# Fitting a minibinder around a tryptophan

A tryptophan sits in a loop of our target, an MmcQ/YjbR family DNA-binding protein from Cystobacterineae, with an aspartate on one side and a proline on the other. A 92-residue, three-helix minibinder was modelled against this surface.

Target sequence: MAARKQIAKPVKRKVRLTVDDVRELALALPATEERPSYGTPGFRVSDKLFARVLDDDSIVIKVDFDHREALLQTQPDVFRVTPHYQDWPMVIVQLTTVTRPLLQSLLKEAWRRCASAKVLKAELPSSPETPAPRTVKKAPARKRSPARKA

Starting binder: SPSEGHRRRKRMWERAQEIFEKLEKEADKLAEKLSDENANKVEEETTEAKNAFEDSPSDGGLTFEEKFEKYKKRFEEALKKNAEKLKEELAQ

Co-folded model of the target and the binder:
């Protein structure tokens, strides 16, 4: 009897990223806290917002303008900016198209740009002592306003 | 155009950051002279003003420049208030 030829099934791609995936990746970063910003989850380090959920399908991440330009040019199906965000160093990320490694890299870079010198020292290998920069203080007592449309 | 707009936005943001950095140095100098309680207060109030500017592009339809001036003024008012507290502490 002749052996049946096995036809390899195509590997299904992973279903899109979710807000829970964003939560997992963001909260893995040192000293990161989740706090609502404009009625949706926001992620902060050293009291600075580095990423915020906009809806089930999108988030906004802090990113310098040079990097944003490159992302918009090379991956327009993943990254966009609206007039609302145009003058701030931020980019909107489509969770339905972004890959997990790319999202993780962007979140880590945004975190690094917001983290205080104290937080960064705790992460880095030992280095020479430097004069004390402005350091993280306790969280502000003030609460943010209720959700707003972005 | 995209390239010109990109460079203008980068310069606007960098200028705003430079100004806040100078104001933060003033806040640090003031905090060094204050009691621990009042030093924490000036740091908290000034940090809140800068973060409010940076955290959200929208604030009632204000432009970038209007929002920058609003939160710069709030920062400066916190400095002025705490400079008055320093005078009270030194008078004791």
């Amino acid at each position: 009897m002749a052996a049946r030829k096995q036809i390899a099934k195509p590997v299904k791609r992973k279903v899109r990223l979710t807000v829970d995936d964003v939560r997992e990746l963001a909260l893995a970063l040192p000293a990161t806290e989740e706090r609502p910003s404009y009625g949706t989850p926001g992620f902060r380090v050293s009291d600075k917002l580095f990423a915020r959920v906009l809806d089930d399908d999108s988030i906004v991440i802090k990113v310098d303008f040079d990097h944003r330009e490159a992302l918009l040019q090379t991956q327009p199906d993943v990254f966009r900016v609206t007039p609302h965000y145009q003058d701030w160093p931020m980019v909107i990320v489509q969770l339905t198209t972004v890959t997990r490694p790319l999202l993780q890299s962007l979140l880590k870079e945004a975190w690094r740009r917001c983290a205080s010198a104290k937080v960064l020292k705790a992460e880095l290998p030992s280095s020479p002592e430097t004069p004390a920069p402005r350091t993280v203080k306790k969280a502000p007592a003030r609460k943010r306003s209720p959700a707003r449309k972005a | 155009s995209p390239s010109e707009g990109h460079r203008r936005r980068k310069r606007m943001w960098e200028r705003a950051q430079e100004i806040f950095e100078k104001l933060e140095k003033e806040a640090d100098k003031l905090a060094e002279k204050l009691s621990d309680e009042n030093a924490n207060k000036v740091e908290e109030e000034t940090t809140e003003a800068k973060n409010a500017f940076e955290d959200s592009p929208s604030d009632g339809g204000l432009t970038f420049e209007e929002k920058f001036e609003k939160y710069k003024k709030r920062f400066e008012e916190a400095l002025k208030k705490n400079a008055e507290k320093l005078k009270e502490e030194l008078a004791q």

All structures and mutation effects here came from computation, with nothing measured at the bench. In each round, a script mutated the best design so far, called the parent.

At the start, binder W13, P57, F64 and K67 gathered around that tryptophan, target W88. The binder's first helix lay against target F65 and D66, while the end of its second reached target R44, L49 and K62.

## Round 1: E43→Y

The E43→Y variant looked like neither a better nor a worse predicted binder than the parent. On helix 2, the glutamate's salt bridge to target R134 gave way to a glancing contact with target R142, and the pose shifted. That bridge seemed dispensable, but the mutation was not kept.

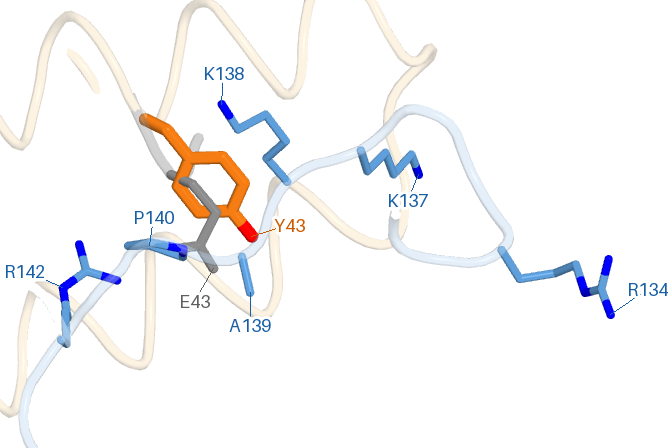
E43→Y, with the old side chain in gray, the new in orange, and target residues including R134 and R142 in blue. Only one of the repeated predictions is pictured each time, with dashes for its possible hydrogen bonds; some don't hold up in repeat predictions, and the text doesn't count them.

## Round 2: D55→T/F64→Y

For D55→T/F64→Y, the computed verdict was a loss. At the end of helix 2, threonine still touched target L49 but lost aspartate's salt bridges to target R44 and K62. On helix 3, tyrosine preserved the packing against target D87 and W88. The missing charge was the likelier cause, although the pose moved and neither mutation was tested alone.

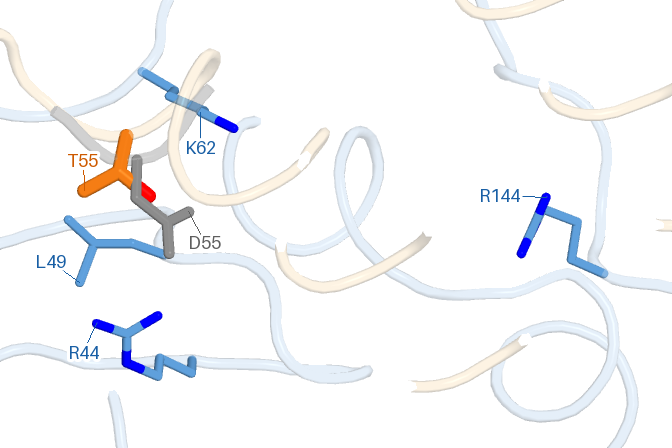
D55→T with target R44, L49, K62 and R144.

## Round 3: R9→F

Predicted binding dropped sharply with R9→F. The helix 1 arginine had rested against target F65, Q86 and D87 and hydrogen-bonded to the Q86 backbone. Phenylalanine's side chain cannot make that bond, but the variant could not be placed reliably, so its contacts remained unknown.

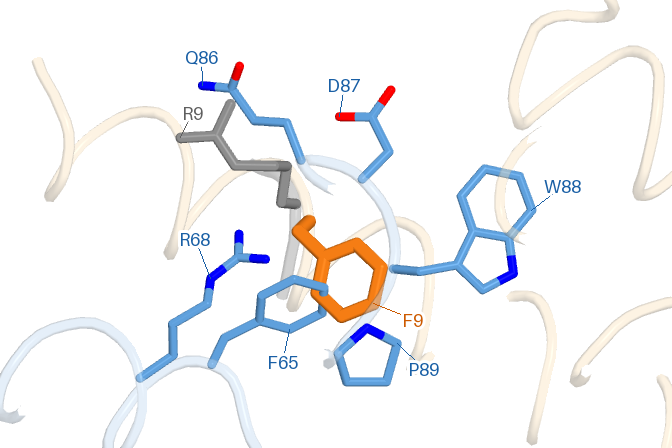
R9→F overlaid on the parent's pose, with target F65, R68 and Q86 through P89.

## Round 4: E24→D/E44→F

E24→D/E44→F appeared to have no effect on modelled binding. Position 24 on helix 1 made no lasting contact either way, and position 44 on helix 2 lost only a brush with target K138. The pose shifted, and the parent was retained.

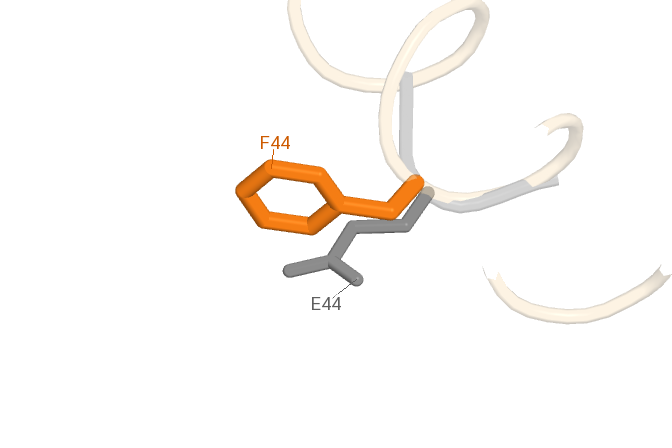
E44→F, with the parent overlaid on the new pose and no target residue near enough to draw.

## Round 5: E54→A

The E54→A variant was predicted to bind worse than the parent. Both side chains, near the end of helix 2, only grazed target K62, W88 and M90. The pose moved, but these contacts did not explain the loss.

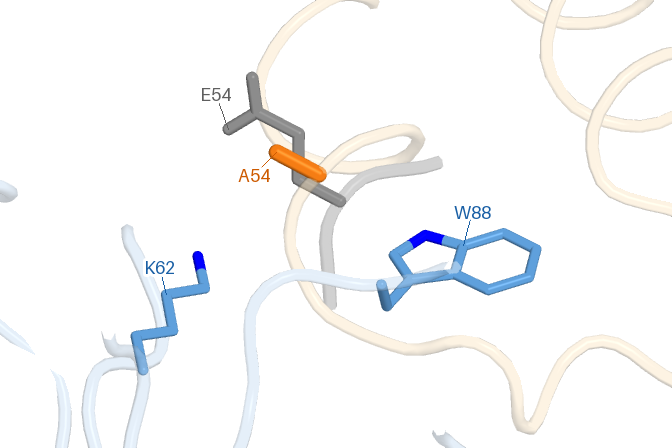
E54→A with target K62 and W88.

## Round 6: N51→G/S56→T

The prediction for N51→G/S56→T came back as a loss. Glycine removed a hydrogen bond to the backbone of target D47 and may have loosened helix 2. In the following loop, threonine lay against target Y38 as serine had. Binder R8 gained a salt bridge to target D87 in the altered pose, apparently too little to offset the pair's cost.

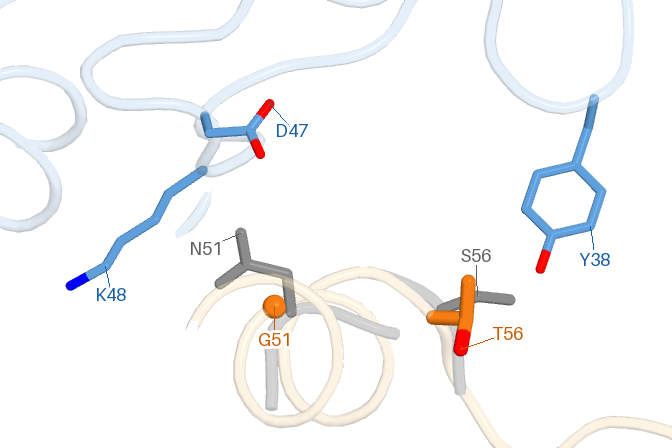
N51→G and S56→T with target Y38, D47 and K48.

## Round 7: M12→R/N40→D

With M12→R/N40→D, predicted binding rose, and this variant became the parent. Methionine had made no consistent contact from helix 1, whereas arginine formed a salt bridge with target D87. On helix 2, position 40 lost a faint contact with target K137. The new charge pair was a plausible explanation, but the pose also shifted and the two mutations were never separated.

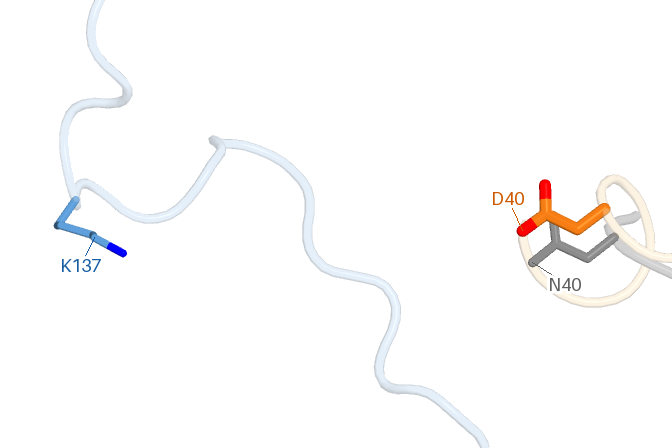
N40→D with target K137.

## Round 8: R9→N/N51→D

R9→N/N51→D appeared to impair modelled binding severely. In the new parent, binder R9 had a salt bridge to target D87. Asparagine lost it, despite fitting the same patch and bonding to the target Q86 backbone. Position 51 traded its bond to the target D47 backbone for a salt bridge with target K48, and the pose changed. Together with round 3, this suggested that arginine's reach and charge mattered, though N51→D may have contributed.

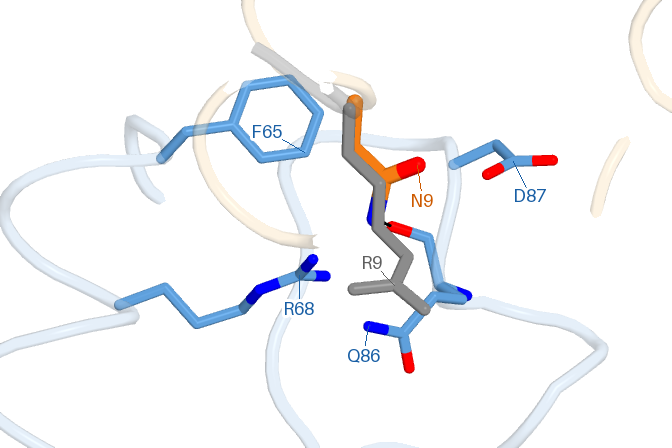
R9→N with target F65, R68, Q86 and D87.

## Round 9: F53→L

In the model, the F53→L variant looked like a worse binder than the parent. This helix 2 position kept its backbone hydrogen bond to target W88 but no longer packed against it. The smaller leucine probably could not replace a broad aromatic ring beside the tryptophan.

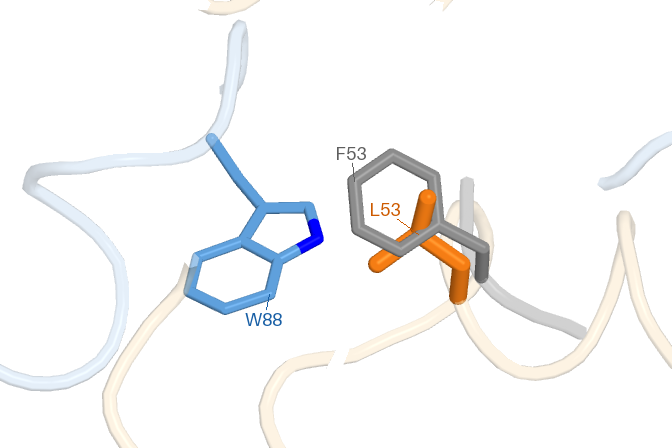
F53→L with target W88.

## Round 10: S58→P

The computed verdict on S58→P was a gain, and it was carried forward. The loop serine had only skimmed target H84, while proline settled against target Y38. Proline suits aromatic faces and may also have stiffened the loop. Among other adjustments, binder N51 gained a hydrogen bond to target K48, and binder D55 gained one to target Y38 while losing its bridge to target K62.

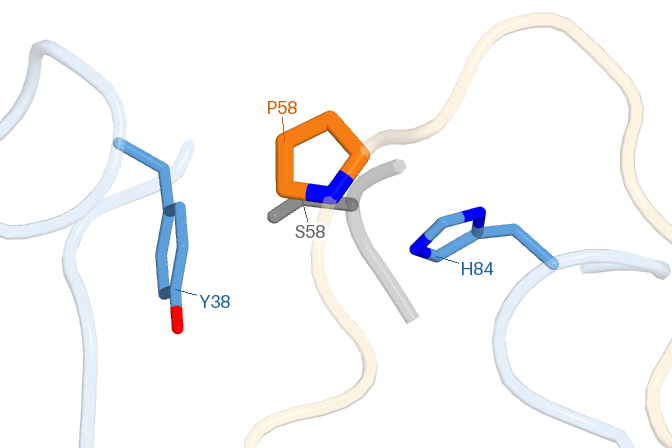
S58→P with target Y38 and H84, the parent overlaid on the new pose.

## Round 11: D55→G/P58→F

Predicted binding fell steeply with D55→G/P58→F. Glycine gave up aspartate's salt bridge to target R44, hydrogen bond to Y38 and packing against Y38 and L49. Phenylalanine reached beyond target Y38 to L49, R52, V60, Y85 and M90, but binder F53 lost its backbone bond to target W88. Extra packing seemingly could not make up for lost polar contacts and a potentially floppier backbone.

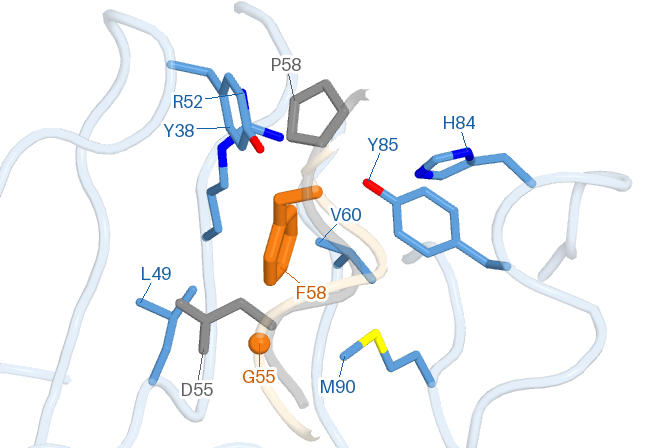
D55→G and P58→F with target Y38, L49, R52, V60, H84, Y85 and M90.

## Round 12: E43→F

E43→F appeared to leave predicted binding unchanged and was set aside. A salt bridge to target R144 became packing against target R142 and R144. As in round 1, this position tolerated an aromatic ring without benefiting.

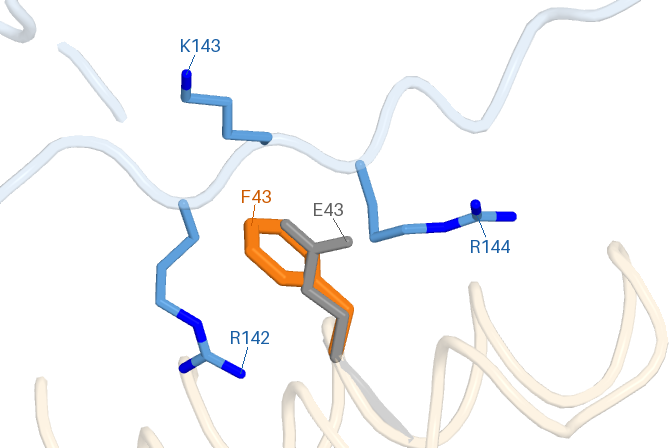
E43→F with target R142, K143 and R144.

## Round 13: E54→Y/P57→V

The E54→Y/P57→V variant was predicted to be a far worse binder than the parent. Binder E54 by now had a salt bridge to target K48, whereas tyrosine scarcely reached target K62. Valine kept the loop's contact with target Y38, but the hydrogen bonds from binder N51 to target K48 and binder F53 to target W88 disappeared. Lost charge, lost rigidity or both could have been responsible.

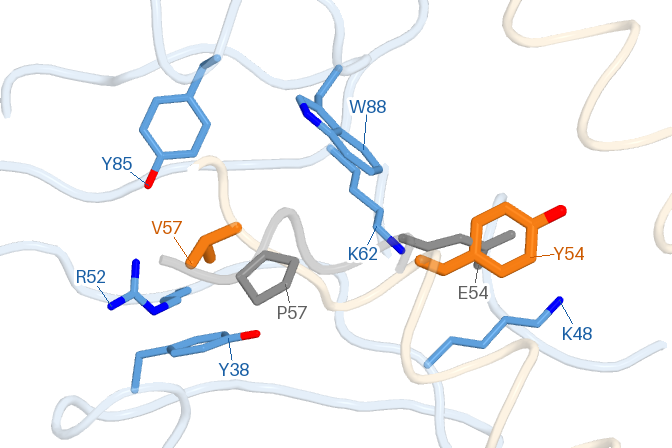
E54→Y and P57→V with target Y38, K48, R52, K62, Y85 and W88.

## Round 14: E54→F

E54→F registered as a computed loss. The bridge to target K48 was replaced by marginal contacts with target K62 and W88, and neighboring binder N51 and D55 each lost a hydrogen bond. Alanine had also fared worse, before that bridge appeared, so glutamate may suit this lysine-bearing surface more generally.

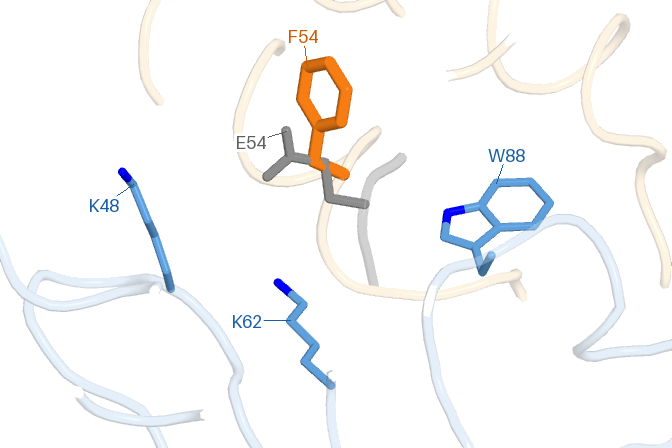
E54→F with target K48, K62 and W88.

## Round 15: E21→T

Predicted binding stayed level with E21→T, so the parent stood. Neither side chain engaged the target consistently from this spot on helix 1.

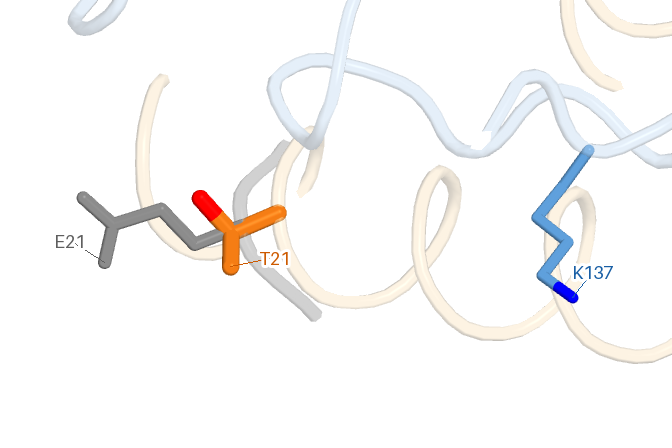
E21→T with target K137.

## Round 16: A31→M

A31→M appeared to make no difference to modelled binding and was not adopted. The helix 1 alanine had touched target R144 and methionine did not hold that contact, suggesting it contributed little.

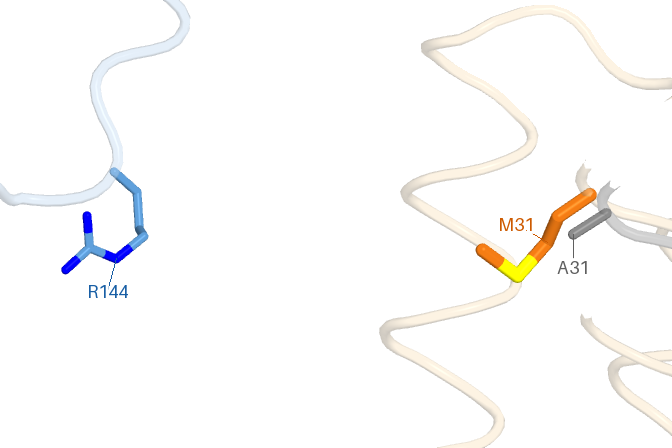
A31→M with target R144.

## Round 17: S3→Y/E21→D

The S3→Y/E21→D variant looked neither better nor worse than the parent in predicted binding. On helix 1, position 3 lost a slight contact with target E69, and position 21 picked up one with target R144. Neither mutation was kept.

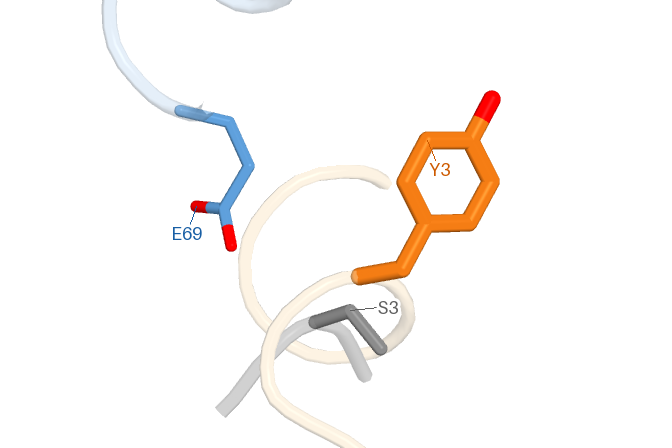
S3→Y with target E69.

## What this target wants from a binder

The best design came from round 10 and carried M12→R/N40→D/S58→P. It was predicted to bind far better than the start, with a confidently modelled interface.

Final binder: SPSEGHRRRKRRWERAQEIFEKLEKEADKLAEKLSDENADKVEEETTEAKNAFEDSPPDGGLTFEEKFEKYKKRFEEALKKNAEKLKEELAQ

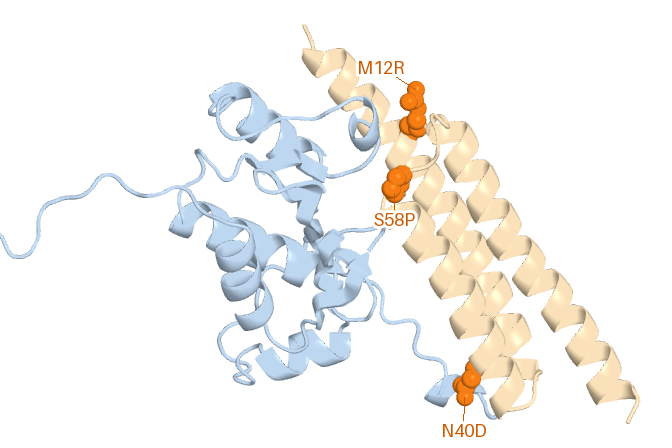
The final complex, with the target in pale blue, the binder in pale orange and side chains changed from the start as orange spheres.

The predictions favored aromatic packing around target W88, where binder F53 outperformed leucine. Binder W13, F64 and K67 also lined that tryptophan, and binder H6 and K10 met target F65 and D66, though none of these five was tested alone. Near target D87, the favored designs carried long, positive side chains: binder R9 and, with less direct evidence, R12.

At the end of helix 2, the models preferred acids, with binder E54 facing target K48, binder D55 facing target R44, and binder N51 supplying hydrogen bonds alongside. In the loop, proline at position 58 suited target Y38 better than serine did, next to binder P57.

The predictions argued against replacing binder R9, removing either acid, or trading this polar network for hydrophobic bulk. Mutations at binder positions 3, 21, 24, 31, 43 and 44, several of them near the target's basic tail, made little computed difference.